The target is a nucleotidyltransferase domain-containing protein from Sporomusaceae, possibly a single domain of it. The site under study combines one face of the N-terminal helix with neighboring loops and strands, including the C-terminal strand.

Target sequence: MTHYQALGPITDYLVKNYSPEKIIVFGSCARRAVRPHSDIDLCLVLPAADKRQLRAEIGRGLMELVDYDVDLIIMTPEEWERDAYRSGTFAGLIREKGVVLYG

Starting antibody Fv: VH: EVQLQQSGTVLARPGASVKMSCEASGYTNTRYDIHWVKQRPGQGLEWIGAIDPSKGSTSYIQKFKGKAKLTAVTSTTSVYMELSSLTNEDSAVYYCTLMYAAASGSYWGQGTLVTVSA VL: EIVLTQSPVTLSVTPGDSVSLSCRASRDLLILLHWFQQTSHESPRLLIKYTEELESGIPSRFSGSGSGTDFTLSINSVETEDFGMYFCQQSLSKPYTFGGGTKLEIK

Predicted starting complex, target first:
Amino acid sequence: MTHYQALGPITDYLVKNYSPEKIIVFGSCARRAVRPHSDIDLCLVLPAADKRQLRAEIGRGLMELVDYDVDLIIMTPEEWERDAYRSGTFAGLIREKGVVLYG
Amino acid sequence: EVQLQQSGTVLARPGASVKMSCEASGYTNTRYDIHWVKQRPGQGLEWIGAIDPSKGSTSYIQKFKGKAKLTAVTSTTSVYMELSSLTNEDSAVYYCTLMYAAASGSYWGQGTLVTVSA
Amino acid sequence: EIVLTQSPVTLSVTPGDSVSLSCRASRDLLILLHWFQQTSHESPRLLIKYTEELESGIPSRFSGSGSGTDFTLSINSVETEDFGMYFCQQSLSKPYTFGGGTKLEIK
């Protein structure tokens, strides 16, 4: 299973279990420039009261699903709407350079 | 369960306009797009455009700009497509769809048949 | 806009045969290529999403493969209910274009 083949199962798992508003892959996957040990960089837009706890929970589930490290960034819908359309933000970079897998 | 219910068959004259509806039920996500697809008899599927019902923002394939107009009523789950300046080429089944919906995959309406004849 | 070219246009087979349908894209789609089935007089239904992910309720005789610009839908041991039209669609960027379709028909 390649990095790219893993994106489908990851997307299905996240949609089924967390009902996110949006899933975006960025980094080397989005550039089509993965190397064997590249991480999968994901941004997940959904409501979250405790991002650290949610990120850890999701990370554990993803480690059981795929053999790649997944670097997960969680943004709330409010943060995404506030920041994704402003220059110089991390959300803006993700919106411009990422590939939307869902949402 | 998610259902998309479309309005009934339309018979129209050339040059007229038709407005058809699509109502989504059983879907509670506030951020989704309704997509519209055309299929002429015996032919393939053609993507027309999409609308976000909560914001009213739209997108269209170039061929349908000025031909199709998508609207939504903010207080309901209904969206509408209006086709203007009808010709025989507009005779088709028109589907609305929630492609890639969160719960279990895509959902399609039953289609609205539009027949344009003199 | 992204062009999807399906081949063959028509594929005539006997039930029990195994077949492959091709979809080629005018640019790299990553994995954002999906397959739909349409039998007569019905709305299309999703078979495969994200190149190879089988949609819930779809029989395991259907499978998807490919990457980038070349994608394949495979049907292992065709059943009588499988005859109909098959369309690929991309979701990389709007407009979300469809391929022209492949007709699977009984020989």

Heavy- and light-chain residues carry the prefixes H: and L:, numbered sequentially along each chain; unprefixed residues belong to the target. Each design is compared with the parent sequence, the best so far. All structures are modeled, and every verdict on binding is a prediction drawn from those models rather than a measurement.

## Design 1: H:A101L and L:Y50F

This pair scores far below the starting sequence. In CDR-L2, L:Phe50 still rests against Gly8 and Thr11, but lacks the hydroxyl for tyrosine's hydrogen bond to the Leu101 backbone. In CDR-H3, H:Ala101 only grazes Tyr102, and leucine finds no stable contact. The lost bond is a plausible cause, though either change could contribute.

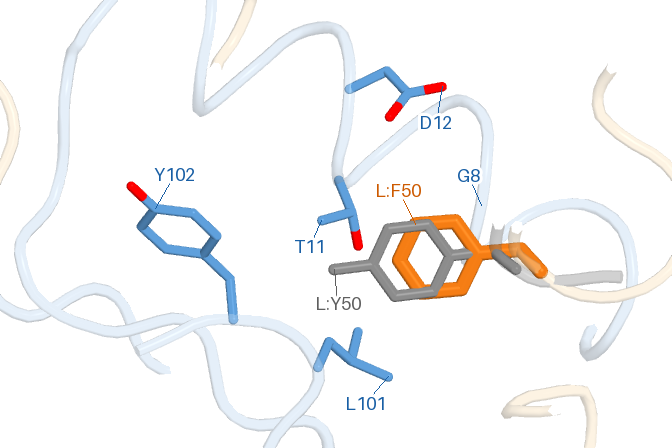
L:Y50F beside Gly8, Thr11 and Leu101, with the old side chain gray, the new one orange and target residues blue. Here and below, any dashes link polar atoms that lie close in one sampled model; the discussion ignores those that don't recur across predictions.

## Design 2: H:A102P

H:A102P is expected to hurt. The CDR-H3 alanine brushes Val15 and Tyr102, whereas proline settles against Val15 alone. These contacts do not explain the decline, although proline's ring may constrain the loop unfavorably.

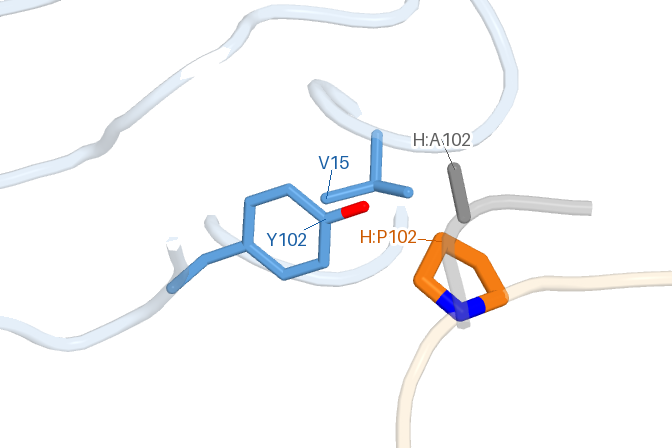
H:A102P with Val15 and Tyr102.

## Design 3: L:I31L

L:I31L is predicted to be severely damaging. This CDR-L1 side chain keeps Tyr4 but trades Leu7 for Gln5, and the antibody shifts. L:Asp28 loses its salt bridge to Arg32, and L:Leu30 leaves Leu7 and Val99; new contacts from H:Tyr32 evidently do not compensate. The two isomers differ in where they branch, so shape probably matters here.

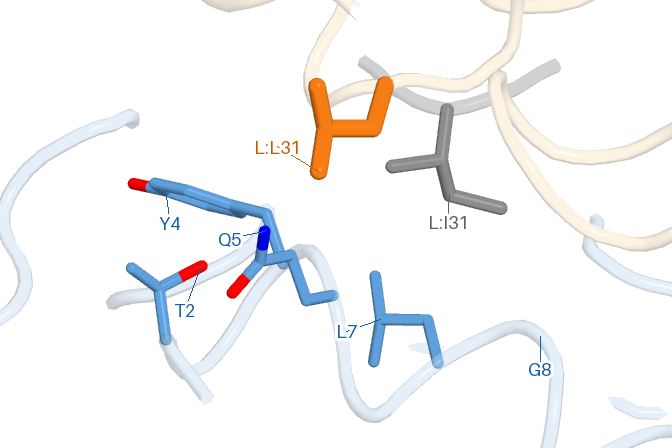
L:I31L with Tyr4, Gln5, Leu7 and Gly8.

## Design 4: L:L92Y

L:L92Y scores above the parent sequence and is carried forward. Leucine in CDR-L3 hardly reaches Val99, while the longer tyrosine lies against it, plausibly covering more nonpolar surface. Elsewhere, H:Arg31 gains a salt bridge to Glu21, and L:Asp28 loses a backbone hydrogen bond to Arg32.

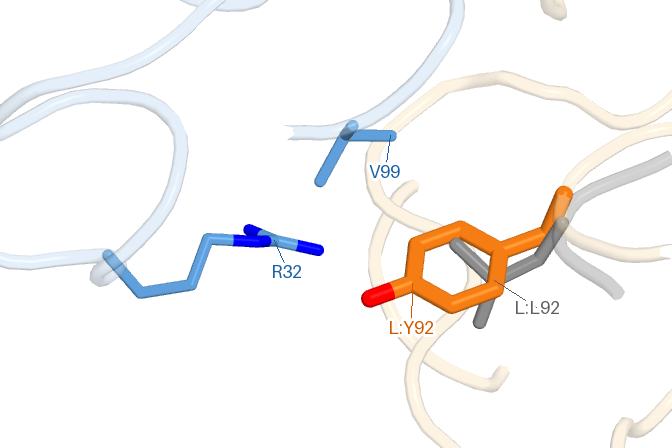
L:L92Y with Arg32 and Val99.

## Design 5: L:Y50L and L:Y92M

Together, these changes are expected to hurt badly. L:Met92 maintains contact with Val99, and L:Leu50 with Gly8 and Thr11, but the hydrogen bond to the Leu101 backbone disappears again. Both aromatic rings go too, so the cost cannot be assigned to one position.

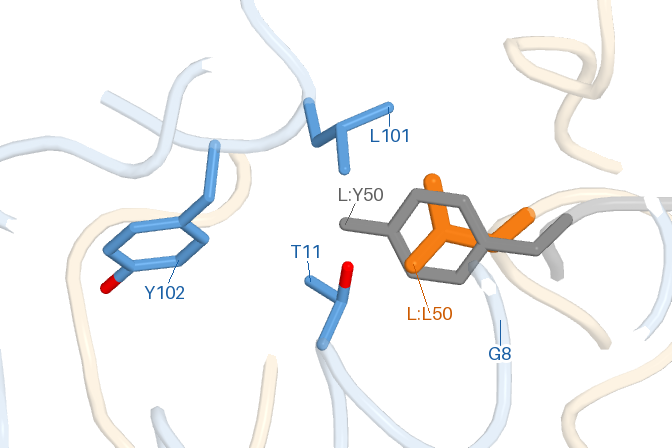
L:Y50L with Gly8, Thr11, Leu101 and Tyr102.

## Design 6: H:R31N and L:E52F

This combination is predicted to be advantageous, and both changes join L:L92Y in the parent sequence. In CDR-H1, asparagine gives up arginine's salt bridge to Glu21 but nestles against Pro20 and Glu21, with hydrogen bonds to the Ser19 backbone and, through its own backbone, to Tyr102. In CDR-L2, phenylalanine replaces glutamate's hydrogen bond to Gln5 with packing against Tyr4 and Gln5, a natural setting for a flat ring. L:Leu30 lets go of Leu7, and L:Ile31 of Tyr4. Either change, or both, may supply the gain.

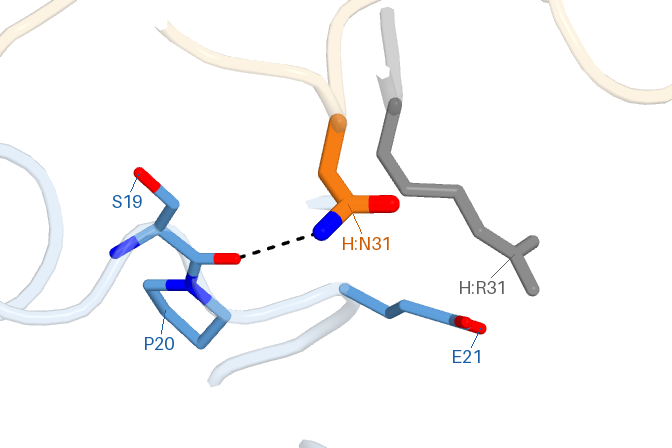
H:R31N with Ser19, Pro20 and Glu21.

## Design 7: L:D28T and L:F52N

These changes score far below the parent sequence. The model cannot place the antibody reliably, so the new contacts are unknown. Threonine lacks the charge that pairs L:Asp28, in CDR-L1, with Arg32, and asparagine lacks the ring that covers Tyr4 and Gln5. Either loss could matter.

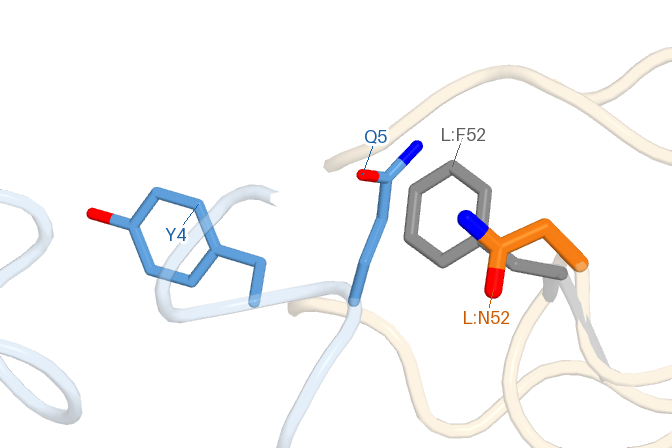
L:F52N near Tyr4 and Gln5, with the variant overlaid on the parent's pose.

## Design 8: H:N31F and L:L30W

The pair is predicted to be damaging. In CDR-L1, tryptophan keeps leucine's contacts with Tyr4, Arg32 and Val99 and adds Leu7, Val25, Cys29 and Leu101, but L:Tyr92 comes off Val99. H:Phe31 reaches Pro47 while losing the hydrogen bond to Ser19. Broader contact need not mean better fit: the bulky tryptophan may crowd out its neighbor.

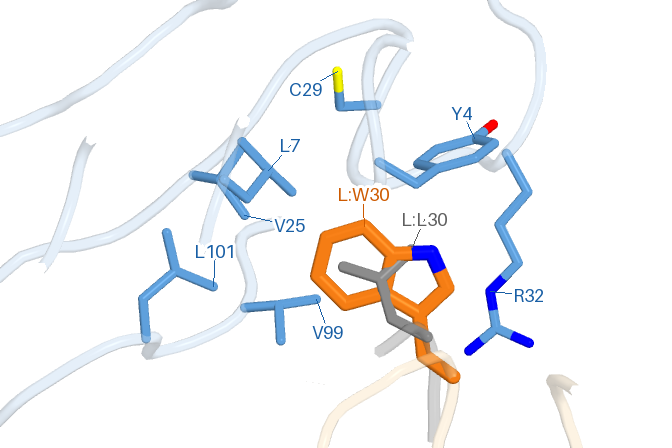
L:L30W among Tyr4, Leu7, Val25, Cys29, Arg32, Val99 and Leu101.

## Design 9: L:I31V and L:E53T

Both changes together are predicted to be tolerated, with no clear gain, so the parent sequence stays. L:Val31 retains Leu7 and also touches Tyr4; it shares isoleucine's branching near the backbone, which may explain why it fits where leucine does not. In CDR-L2, threonine removes the negative charge of L:Glu53 from beside Asp12 but loosens the packing on Gly8 and Pro9. Those effects may cancel.

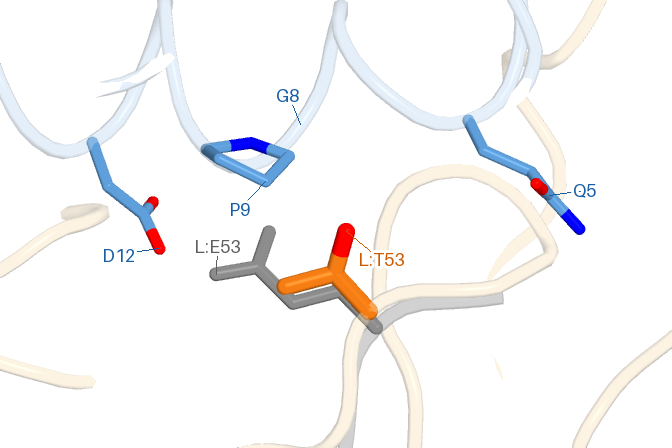
L:E53T with Gln5, Gly8, Pro9 and Asp12.

## Design 10: L:L30E and L:Y50D

This design falls far below the parent sequence in score. No trustworthy binding arrangement emerges, leaving only chemical inference. Glutamate would put a charge where leucine meets Tyr4 and Val99, albeit near Arg32. Aspartate would strip the ring from Gly8 and Thr11 and add negative charge near Asp12.

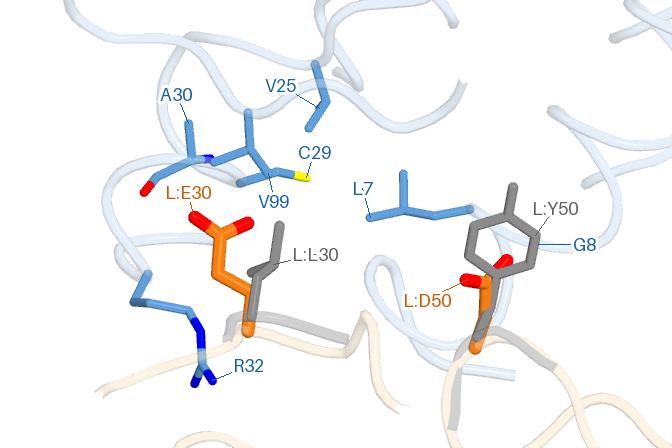
L:L30E and L:Y50D overlaid on the parent's pose, with Leu7, Gly8, Arg32 and Val99.

## Design 11: L:L30V and L:S91L

A large drop is expected from these two changes. L:Val30 holds only Arg32, apparently too short to reach Tyr4 and Val99. In CDR-L3, L:Ser91 skims Val100, but leucine makes no lasting contact, and H:Asn31 also slips off Pro20. The lost packing at L:30 is a likely contributor, though it is not tested alone.

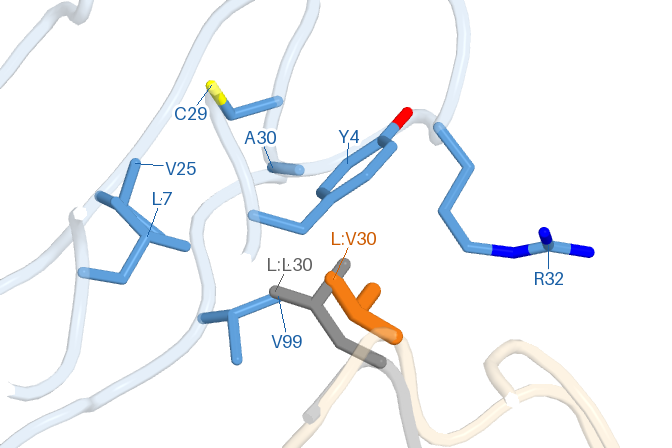
L:L30V with Tyr4, Leu7, Arg32 and Val99.

## Design 12: H:N31K and L:I31V

This pair scores about level with the parent sequence and is not kept. H:Lys31 gives up Ser19 and Pro20 but forms a salt bridge to Glu21 and preserves the backbone bond to Tyr102, perhaps an even trade. L:Val31 again contacts Tyr4 and Leu7.

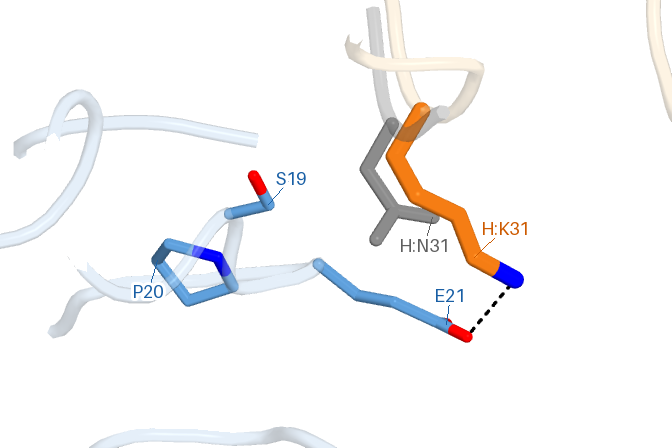
H:N31K with Ser19, Pro20 and Glu21.

## Design 13: L:F52V

On its own, L:F52V is predicted to be highly damaging. Valine touches Gln5 but not Tyr4, and neighboring L:Glu53 loses Pro9. L:Leu30 regains Leu7 and L:Ile31 regains Tyr4, without rescuing the design. A small hydrophobic group seems unable to replace the ring's broad surface.

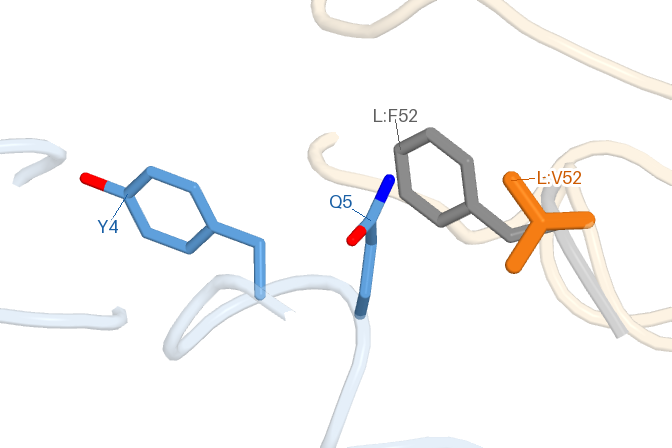
L:F52V with Tyr4 and Gln5.

## Design 14: L:L32M and L:Y50G

These changes are expected to hurt substantially. Methionine in CDR-L1 keeps Leu101 but loses leucine's contact with Val99. Glycine, having no side chain, forfeits both the packing on Gly8 and Thr11 and the hydrogen bond to Leu101. L:Glu53 also leaves Pro9, and H:Ala103 leaves Lys16, suggesting a wider loosening along the helix.

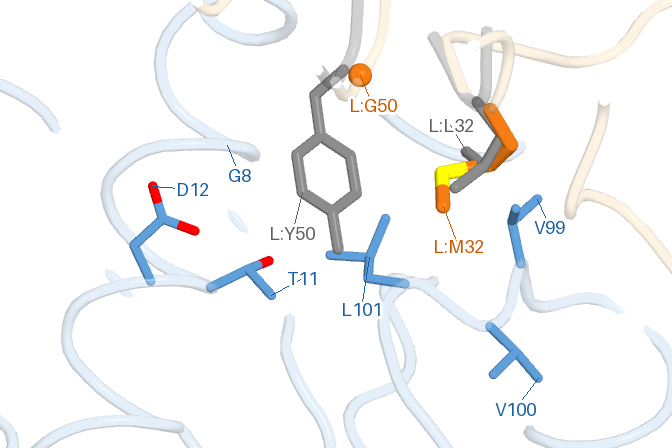
L:L32M and L:Y50G with Gly8, Thr11, Val99 and Leu101.

## Design 15: H:N31S

H:N31S is predicted to be tolerated, without improving on the parent sequence. Serine keeps only the contact with Glu21, dropping Pro20 and the hydrogen bonds to Ser19 and Tyr102. Those interactions therefore appear dispensable, hinting that L:E52F supplies much of the gain in design 6.

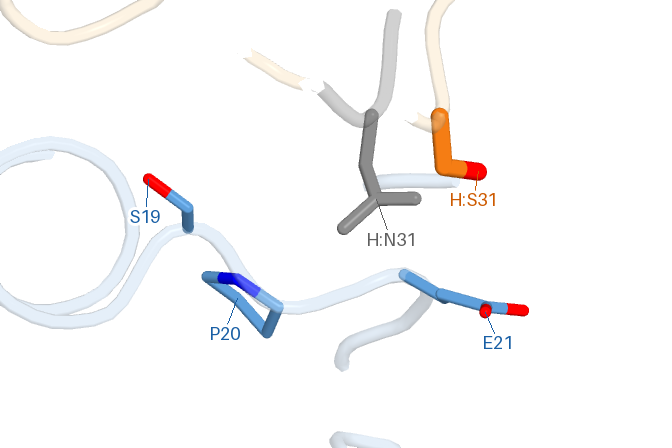
H:N31S with Ser19, Pro20 and Glu21.

## The resulting antibody

The best overall is design 6, carrying H:R31N, L:E52F and L:L92Y. It scores far above the start, and its interface is modeled with confidence.

Final sequence: VH: EVQLQQSGTVLARPGASVKMSCEASGYTNTNYDIHWVKQRPGQGLEWIGAIDPSKGSTSYIQKFKGKAKLTAVTSTTSVYMELSSLTNEDSAVYYCTLMYAAASGSYWGQGTLVTVSA VL: EIVLTQSPVTLSVTPGDSVSLSCRASRDLLILLHWFQQTSHESPRLLIKYTFELESGIPSRFSGSGSGTDFTLSINSVETEDFGMYFCQQSYSKPYTFGGGTKLEIK

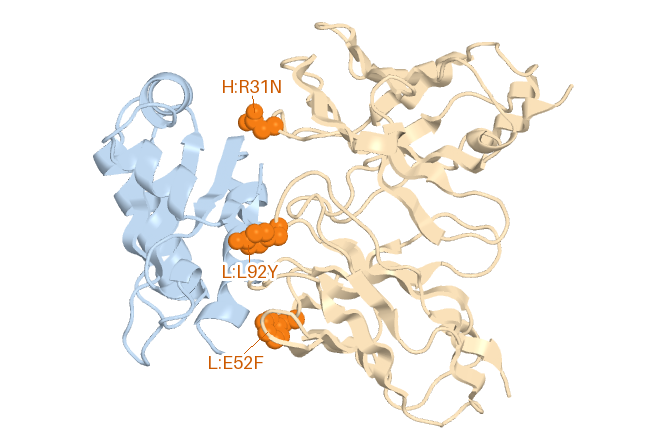
The final complex, with the target pale blue, the antibody pale orange and side chains that differ from the start as orange spheres.

## What this target wants

The predictions favor an interface carried mainly by the light chain, with aromatic side chains at three positions: L:Phe52 against Tyr4 and Gln5, L:Tyr92 against Val99, and L:Tyr50 across Gly8 and Thr11, hydrogen-bonded to the Leu101 backbone. Every replacement of L:Tyr50 scores far lower, though each comes with a second change.

CDR-L1 appears to need well-fitted aliphatic side chains: isoleucine or valine at L:31 against Leu7 and, on evidence from paired changes, leucine at L:30 and L:32 around Val99. Salt bridges from L:Asp28 to Arg32 and from framework L:Lys49 to Asp12 accompany this packing, but neither is tested alone. H:31 is more forgiving, accepting asparagine, serine or lysine beside Glu21.

The predictions argue against leucine at L:31, a small side chain at L:52 and proline at H:102. More tentatively, they discourage replacing L:Tyr50, or making L:30 shorter, bulkier or charged.